A phenylalanine on a strand of the target stood out at this site, since side chains from two binder helices converged on its ring. The target was an HU family DNA-binding protein from the Terrabacteria group, and the binder was a three-helix minibinder of 66 residues.

Target sequence: MNKFNRKDLVQLVAEKGHFSKKDARTAIDLVFGEIENALLEGREVNITNFGVFTPKKRKERKGTHPKKHTPIKIDKSRTVGFRLSKKLKNELNK

Starting binder sequence: MSEDQKEFLKKLKDPELRENFYKALQEIGKALEEEAKKSGSPELIEFAAEFIGGIELVQEIIKKLS

A model of the two together, with the target as the first chain:
Amino acid sequence: MNKFNRKDLVQLVAEKGHFSKKDARTAIDLVFGEIENALLEGREVNITNFGVFTPKKRKERKGTHPKKHTPIKIDKSRTVGFRLSKKLKNELNK
Amino acid sequence: MSEDQKEFLKKLKDPELRENFYKALQEIGKALEEEAKKSGSPELIEFAAEFIGGIELVQEIIKKLS
């Protein structure tokens, strides 16, 4: 049984919106690209009644490294957390 | 933003095409949300959230272009 993926969404946009497959692909890439861009910019993305994407960085203070004559660029491990909204969590646990 | 994406956004200056686009995205988002809730799959839930969140962000872009 197939799950929803981007290819499925392209097909649906083409059918429901009456767009060519090329334009539907472009639209889907734009949609996912925009949320990816927001997260790369460090923006929190809240989806009402669904969840919150939170970009996370490791705190520099935790490392306690010497601040010397040249700036040390710590390799920041960027992660994105996703937390369920209270409403969705309640619905899933019924 | 790619040249294809810029060209697509120009097409959405036509109000009828823009409404068809929004309506299609809203319908797909609702179906995806319902399937995610039905399955309980964390992967499908996150996928649905990405799509729905992305729709809202694209709507902001289109608003700025009009």

That residue, Phe50, belonged to a largely nonpolar target surface that also included Phe4, Phe19, Phe32, Phe53 and Phe82. All structures and binding effects here were computed and would still need testing at the bench. Each mutant was built on the current lead, initially the starting design, and compared with it.

The first mutant changed leucine 17 to alanine and isoleucine 28 to alanine, both in the binder's second helix. Leu17 had only grazed target Phe19, while Ile28 had rested against target Leu12, Val13 and Lys16. Carrying these replacements, the modelled complex appeared about as stable as the current lead, so neither was kept. Ala28 reached only Leu12, but binder Asn20, Ala24 and Leu25 picked up target Gly17, Val13 and Val31, respectively, which may have offset the loss.

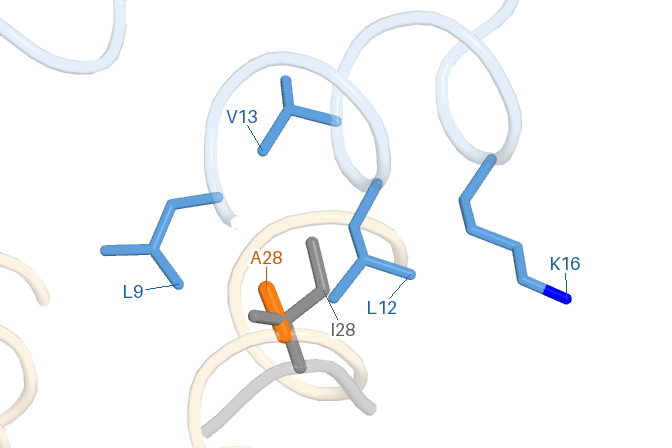
Isoleucine 28 to alanine, with the old side chain gray, the new one orange, and target Leu9, Leu12, Val13 and Lys16 blue. The close-ups each come from a single predicted structure, whose polar contacts are dashed; the description keeps to bonds found in a majority of the models.

Next came phenylalanine 8 to tyrosine in the first helix and glycine 53 to tryptophan in the third. Phe8 had nestled among target Phe19, Asp23, Thr26 and Ala27, and Gly53 had skimmed target Ile35 and Ile47. Predicted affinity was greatly diminished versus the current lead. No reliable bound arrangement emerged. Tryptophan may have lacked room, or the tyrosine hydroxyl may have been costly to bury.

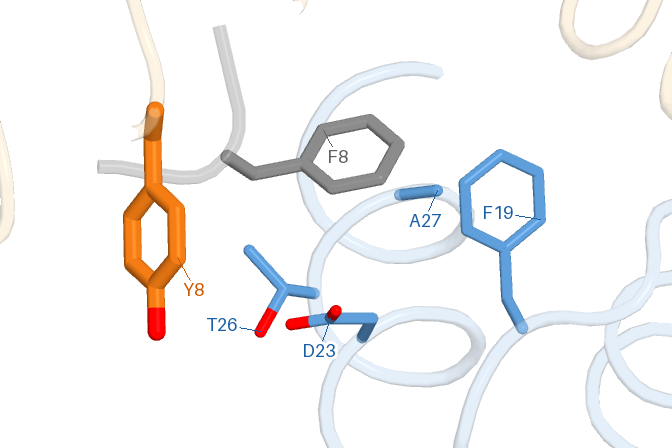
Phenylalanine 8 to tyrosine, overlaid on the earlier pose beside target Phe19, Asp23, Thr26 and Ala27.

In the second helix, leucine 17 to glycine was paired with alanine 36 to arginine. Leu17 had lightly brushed target Phe19, and Ala36 had no consistent partner. Grafting the pair onto the current lead sharply loosened its predicted grip, and the binder could not be placed with confidence. Alanine had been tolerated at position 17, so the trouble plausibly lay in glycine weakening the helix or in the bulky arginine.

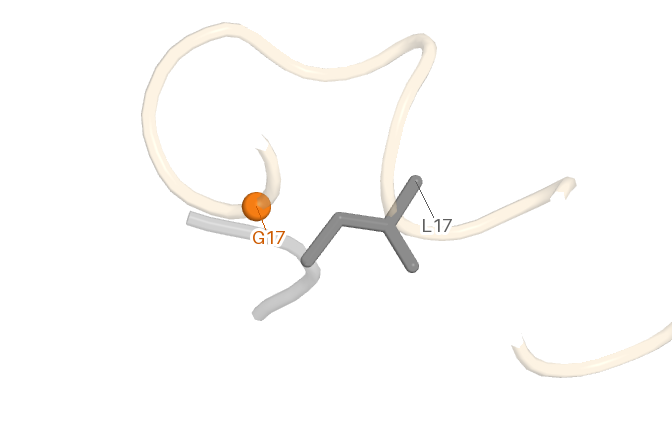
Leucine 17 to glycine, superimposed on the earlier pose, with no target residue near enough to draw.

Another mutant combined phenylalanine 21 to valine with phenylalanine 47 to asparagine. Phe21, in the second helix, had met target Phe19 and Ala27; Phe47, in the third, had met target Phe4, Asn5, Arg6, Leu9 and Phe32. The computed call was that binding was far down. The docking was uncertain, but removing both rings probably stripped away much nonpolar packing.

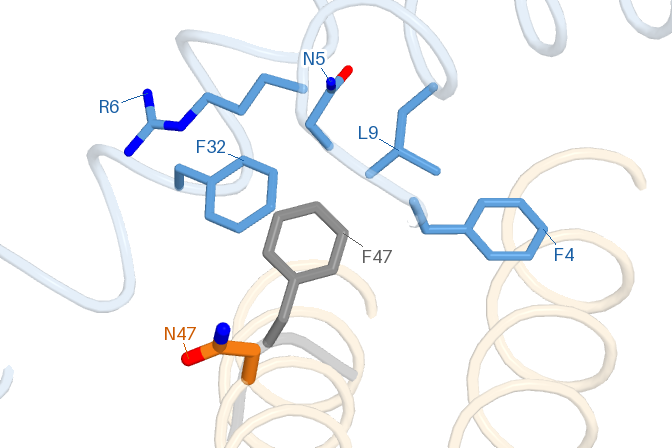
Phenylalanine 47 to asparagine, set on the earlier pose among target Phe4, Asn5, Arg6, Leu9 and Phe32.

The third helix then received leucine 44 to aspartate and glutamate 50 to alanine. Leu44 had leaned on target Phe4, and Glu50 on target Phe32 and Phe53. With these replacements, the predicted complex appeared more stable, and this mutant became the current lead. Ala50 still met both rings, Asp44 just reached target Asn2, and binder Leu25 and Leu32 gained target Val31 and Leu9, respectively. Taking a carboxylate off an aromatic surface probably reduced the cost of shedding water, although neither replacement was tested alone.

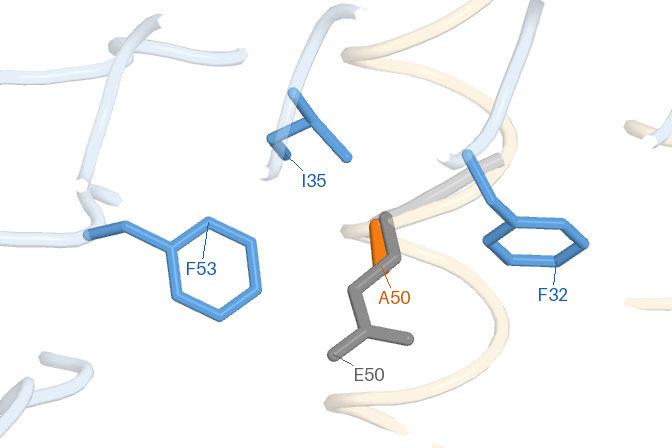
Glutamate 50 to alanine, with target Phe32, Ile35 and Phe53.

On that background came glycine 54 to isoleucine and isoleucine 61 to lysine, also in the third helix. Gly54 had made glancing contact with target Val31 and Ile35, and Ile61 had lain against target Glu34. Estimated affinity fell far below that of the current lead, and no dependable complex was obtained. A branched side chain at position 54 may have wedged the binder away from the target helix.

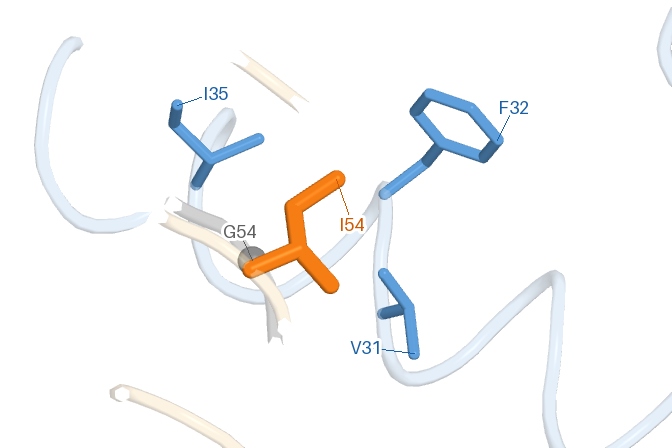
Glycine 54 to isoleucine, overlaid on the earlier pose near target Val31, Phe32 and Ile35.

Glutamate 27 to glutamine and isoleucine 28 to phenylalanine altered neighbours in the second helix. Glu27 had formed a salt bridge with target Lys16, and Ile28 had touched target Leu12 and Val13. Adding them to the current lead greatly weakened its modelled hold. Gln27 scarcely reached Lys16, while Phe28 lay against target Phe4, Asp8, Leu9 and Leu12. Binder Leu32 and Phe47 both lost target Leu9, suggesting that the new ring displaced existing packing and compounded the loss of the salt bridge.

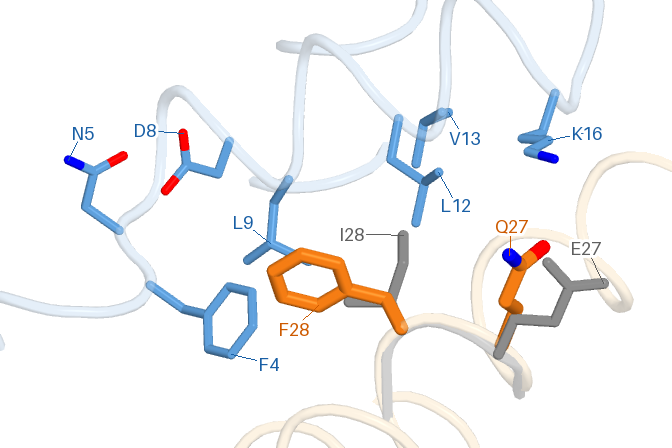
Isoleucine 28 to phenylalanine and glutamate 27 to glutamine, with target residues including Phe4, Leu9, Leu12 and Lys16.

The following mutant carried glutamate 33 to alanine and leucine 57 to valine. Glu33, in the second helix, had bordered target Phe50; Leu57, in the third, had covered target Glu34 and Ile35. Its computed complex looked much less stable than the current lead. The new contacts could not be trusted, but both shorter side chains may have fallen short of their partners, and valine also suits a helix less well than leucine.

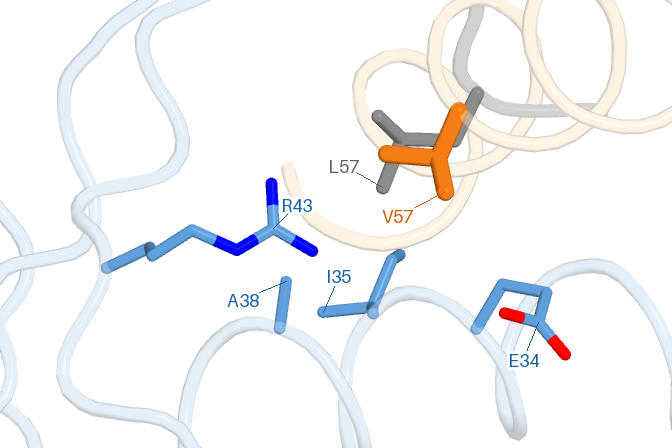
Leucine 57 to valine, with target Glu34, Ile35, Ala38 and Arg43.

Aspartate 44 to lysine and glutamate 56 to leucine exchanged two acidic residues of the third helix. Asp44 had been in marginal contact with target Asn2, as had Glu56 with target Asn46 and Ile47. Expected affinity dropped steeply from the current lead, leaving no convincing binding mode. Such faint contacts did not explain the result, though the shift toward positive charge may have mattered.

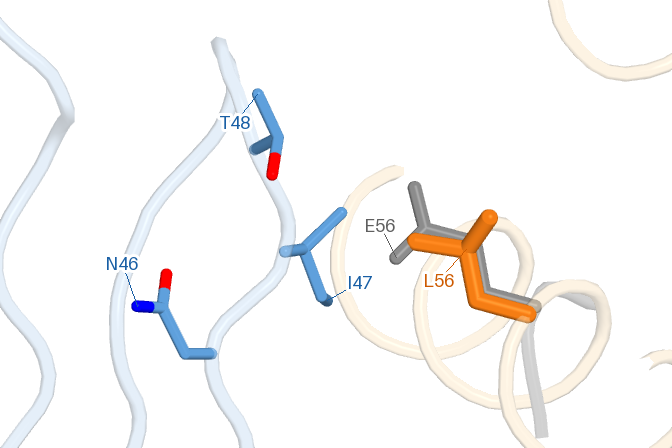
Glutamate 56 to leucine, with target Asn46, Ile47 and Thr48.

In the same helix, glutamate 43 to leucine accompanied leucine 57 to glutamate. Glu43 had no lasting contact, whereas Leu57 had sat on target Glu34 and Ile35. Placed on the current lead, these replacements severely loosened its predicted grip. Leu43 found no partner. Glu57 formed a salt bridge with target Arg43, but lost Ile35 and remained beside the like-charged Glu34, so the new ion pair apparently did not repay its costs.

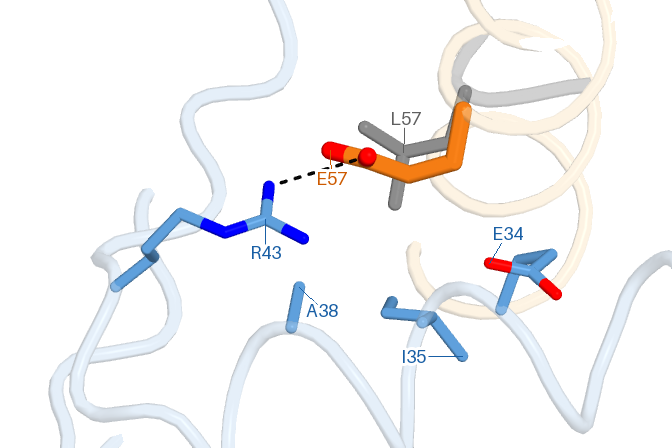
Leucine 57 to glutamate, with target Glu34, Ile35, Ala38 and Arg43.

Aspartate 44 to leucine restored a starting residue, alongside glycine 54 to methionine. Asp44 had grazed target Asn2, and Gly54 target Val31 and Ile35. By prediction, binding was far down from the current lead, with the binder's position unresolved. Leu44 had allowed a defined complex in the starting design, so crowding by methionine seemed the likelier cause, consistent with the earlier isoleucine at position 54.

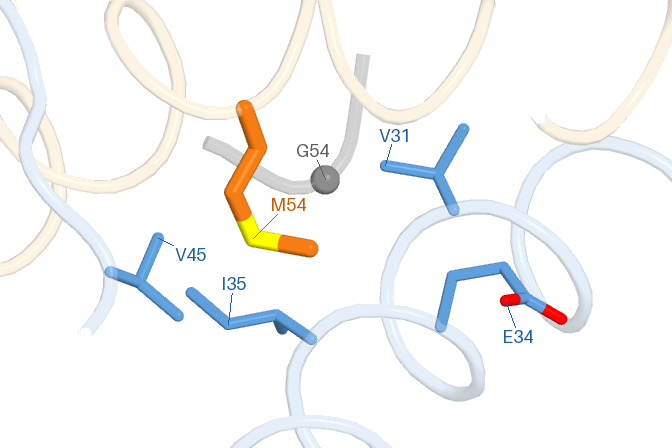
Glycine 54 to methionine, superimposed on the earlier pose with target Val31, Glu34, Ile35 and Val45.

Alanine 49 to threonine was then tried with isoleucine 61 to leucine, both in the third helix. Ala49 had faced target Phe50, Phe53 and Phe82, and Ile61 had met target Glu34. Bearing both, the modelled complex appeared far less stable than the current lead. Leu61 kept Glu34 and Thr49 added target Ile47 and Gly51, but binder Ala48 lost target Phe50. The added contacts may have reflected crowding by a branched, polar side chain against the strands.

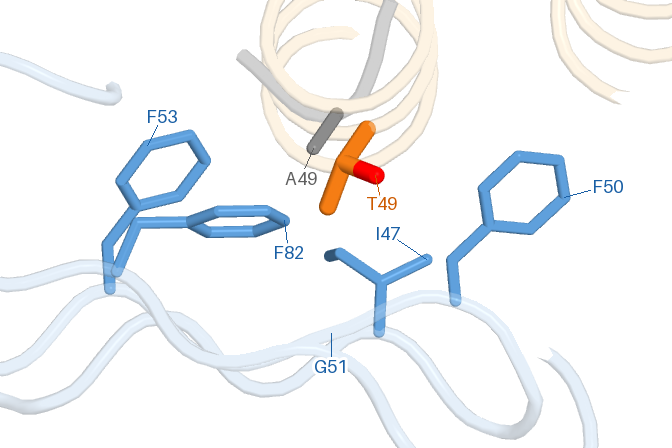
Alanine 49 to threonine, with target Ile47, Phe50, Gly51, Phe53 and Phe82.

Glutamine 5 to isoleucine and valine 58 to arginine involved the first and third helices. Gln5 had touched target Thr26 and Leu30, and Val58 target Leu30, Val31 and Glu34. Computed affinity was much lower than for the current lead, and no trustworthy arrangement was found. Although arginine could in principle pair with Glu34, its length and charge probably suited Leu30 and Val31 poorly.

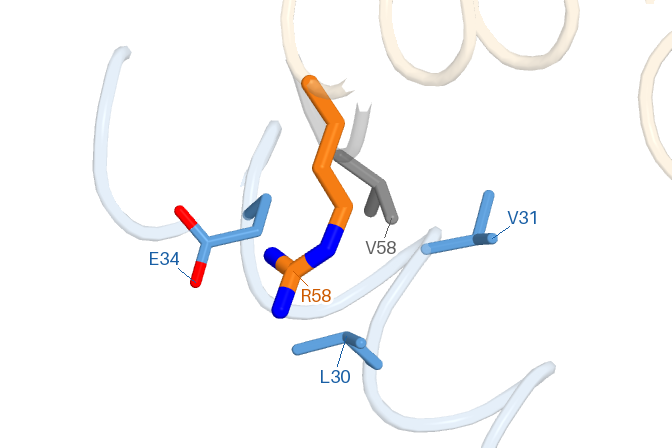
Valine 58 to arginine, set on the earlier pose beside target Leu30, Val31 and Glu34.

Phenylalanine 8 to arginine came with aspartate 44 to asparagine. The ring had engaged target Phe19, Asp23, Thr26 and Ala27, while Asp44 had hardly reached target Asn2. Introducing both into the current lead greatly slackened its expected hold, and the bound geometry was uncertain. Loss of aromatic packing was a plausible cause, even with Asp23 nearby as a possible partner for arginine.

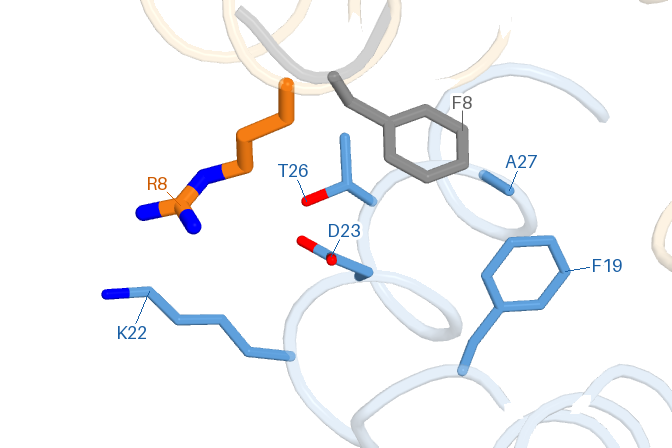
Phenylalanine 8 to arginine, with target Phe19, Lys22, Asp23, Thr26 and Ala27.

A further mutant joined phenylalanine 47 to valine with glutamate 56 to leucine. Phe47 had sat among target Phe4, Asn5, Leu9 and Phe32, and Glu56 had skirted target Asn46 and Ile47. The call was a large fall in predicted binding, with no credible placement. Valine probably could not fill the ring's space, but Leu56 had also appeared in an earlier poorly ranked mutant and may have contributed.

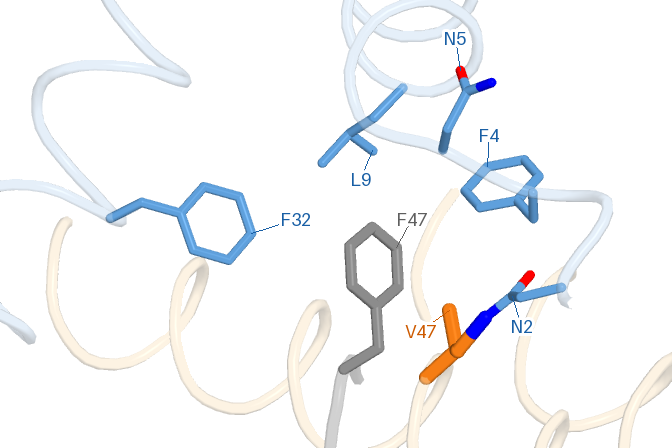
Phenylalanine 47 to valine, with target Asn2, Phe4, Asn5, Leu9 and Phe32.

Lysine 11 to histidine, in the first helix, was combined with leucine 57 to tyrosine. Lys11 had made a salt bridge with target Asp23, and Leu57 had covered target Glu34 and Ile35. With this pair, the complex was predicted to be much less stable than the current lead, and its structure remained in doubt. A mostly neutral histidine would likely forfeit the salt bridge, and tyrosine may have been too large for the leucine's place.

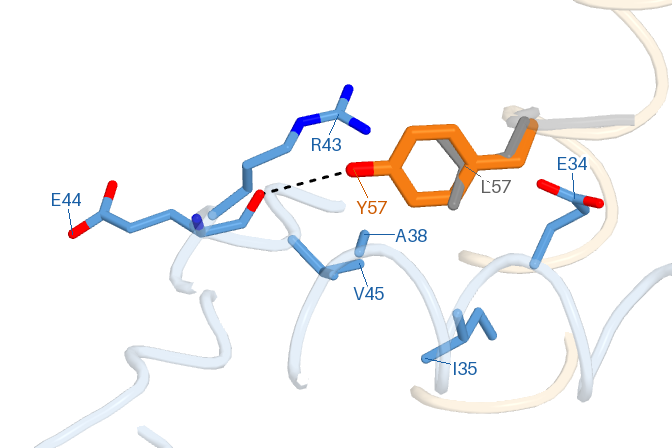
Leucine 57 to tyrosine, with target residues including Glu34, Ile35, Ala38 and Arg43.

Leucine 25 to alanine and alanine 49 to glycine altered the second and third helices. Leu25 had touched target Val31, and Ala49 target Phe50, Phe53 and Phe82. Predicted affinity improved, and the mutant became the current lead with both replacements. Ala25 had no persistent contact, and Gly49 only brushed target Ile35, Ile47, Phe50 and Phe53. Binder Ala50 traded target Phe53 for Ile35, and binder Met1 gained target Leu30. The third helix may have settled more comfortably with less bulk at position 49, which would fit the threonine result, but neither replacement was isolated.

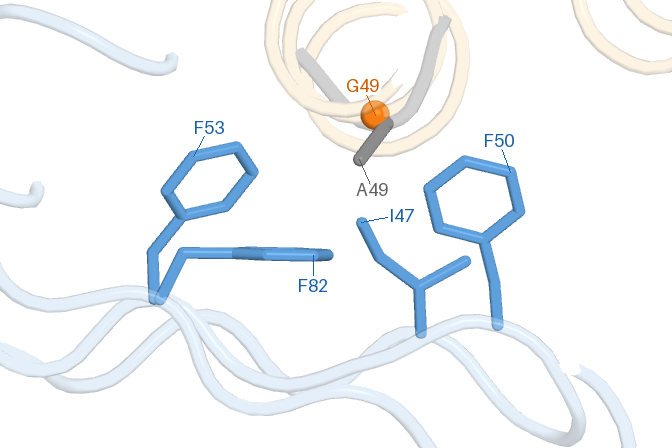
Alanine 49 to glycine, with target Ile47, Phe50, Phe53 and Phe82.

That design received lysine 11 to glutamine and alanine 24 to serine. Lys11 had paired with target Asp23, and Ala24, in the second helix, had rested on target Lys16. Grafting these onto the current lead loosened its computed grip by a wide margin. Ser24 kept Lys16, but Gln11 only grazed Asp23, and binder Phe8 lost that residue too. The missing salt bridge was the likeliest reason, in keeping with the histidine mutant.

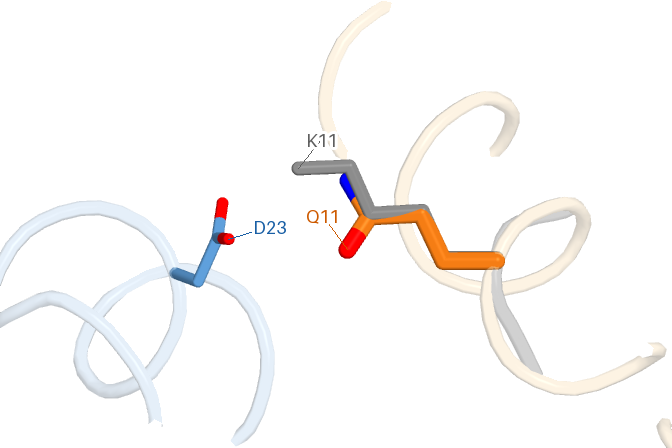
Lysine 11 to glutamine, with target Asp23.

The best design overall therefore carried leucine 25 to alanine, leucine 44 to aspartate, alanine 49 to glycine and glutamate 50 to alanine. Its predicted binding was far better than that of the start, and its interface was modelled with confidence.

Final binder sequence: MSEDQKEFLKKLKDPELRENFYKAAQEIGKALEEEAKKSGSPEDIEFAGAFIGGIELVQEIIKKLS

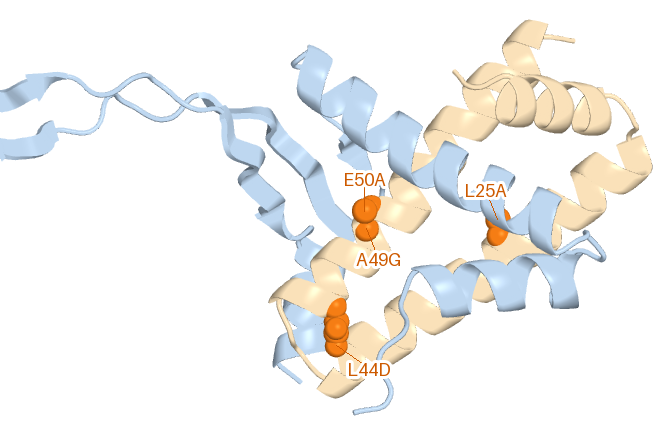
The whole final complex, with the target pale blue, the binder pale orange, and side chains that differ from the start as orange spheres.

The predictions favored a binder that covered this target's nonpolar surface with large hydrophobic side chains. Binder Phe8 and Phe21 met target Phe19 and Ala27, while binder Phe47 and Phe51 met target Leu9 and Phe32. Aliphatic residues extended the cover, with binder Ile45 and Ile52 on target Phe50, and binder Leu57 and Val58 along the target helix bearing Val31 and Ile35. Of these, Ile45, Phe51 and Ile52 were never varied. Salt bridges from binder Lys11 to target Asp23 and from binder Glu27 to target Lys16 also appeared worth keeping.

Where the third helix ran close to the target, the predictions favored very small residues: glycine at binder positions 49, 53 and 54, and alanine at 50. They disfavored added bulk there or at position 28, removal of the interface rings, and charged side chains at positions 57 and 58. Because replacements always came in pairs, each of these preferences remained an inference. Extra contacts alone were a poor guide, as both predicted gains came from mutants that reduced side-chain bulk while leaving the aromatic residues in place.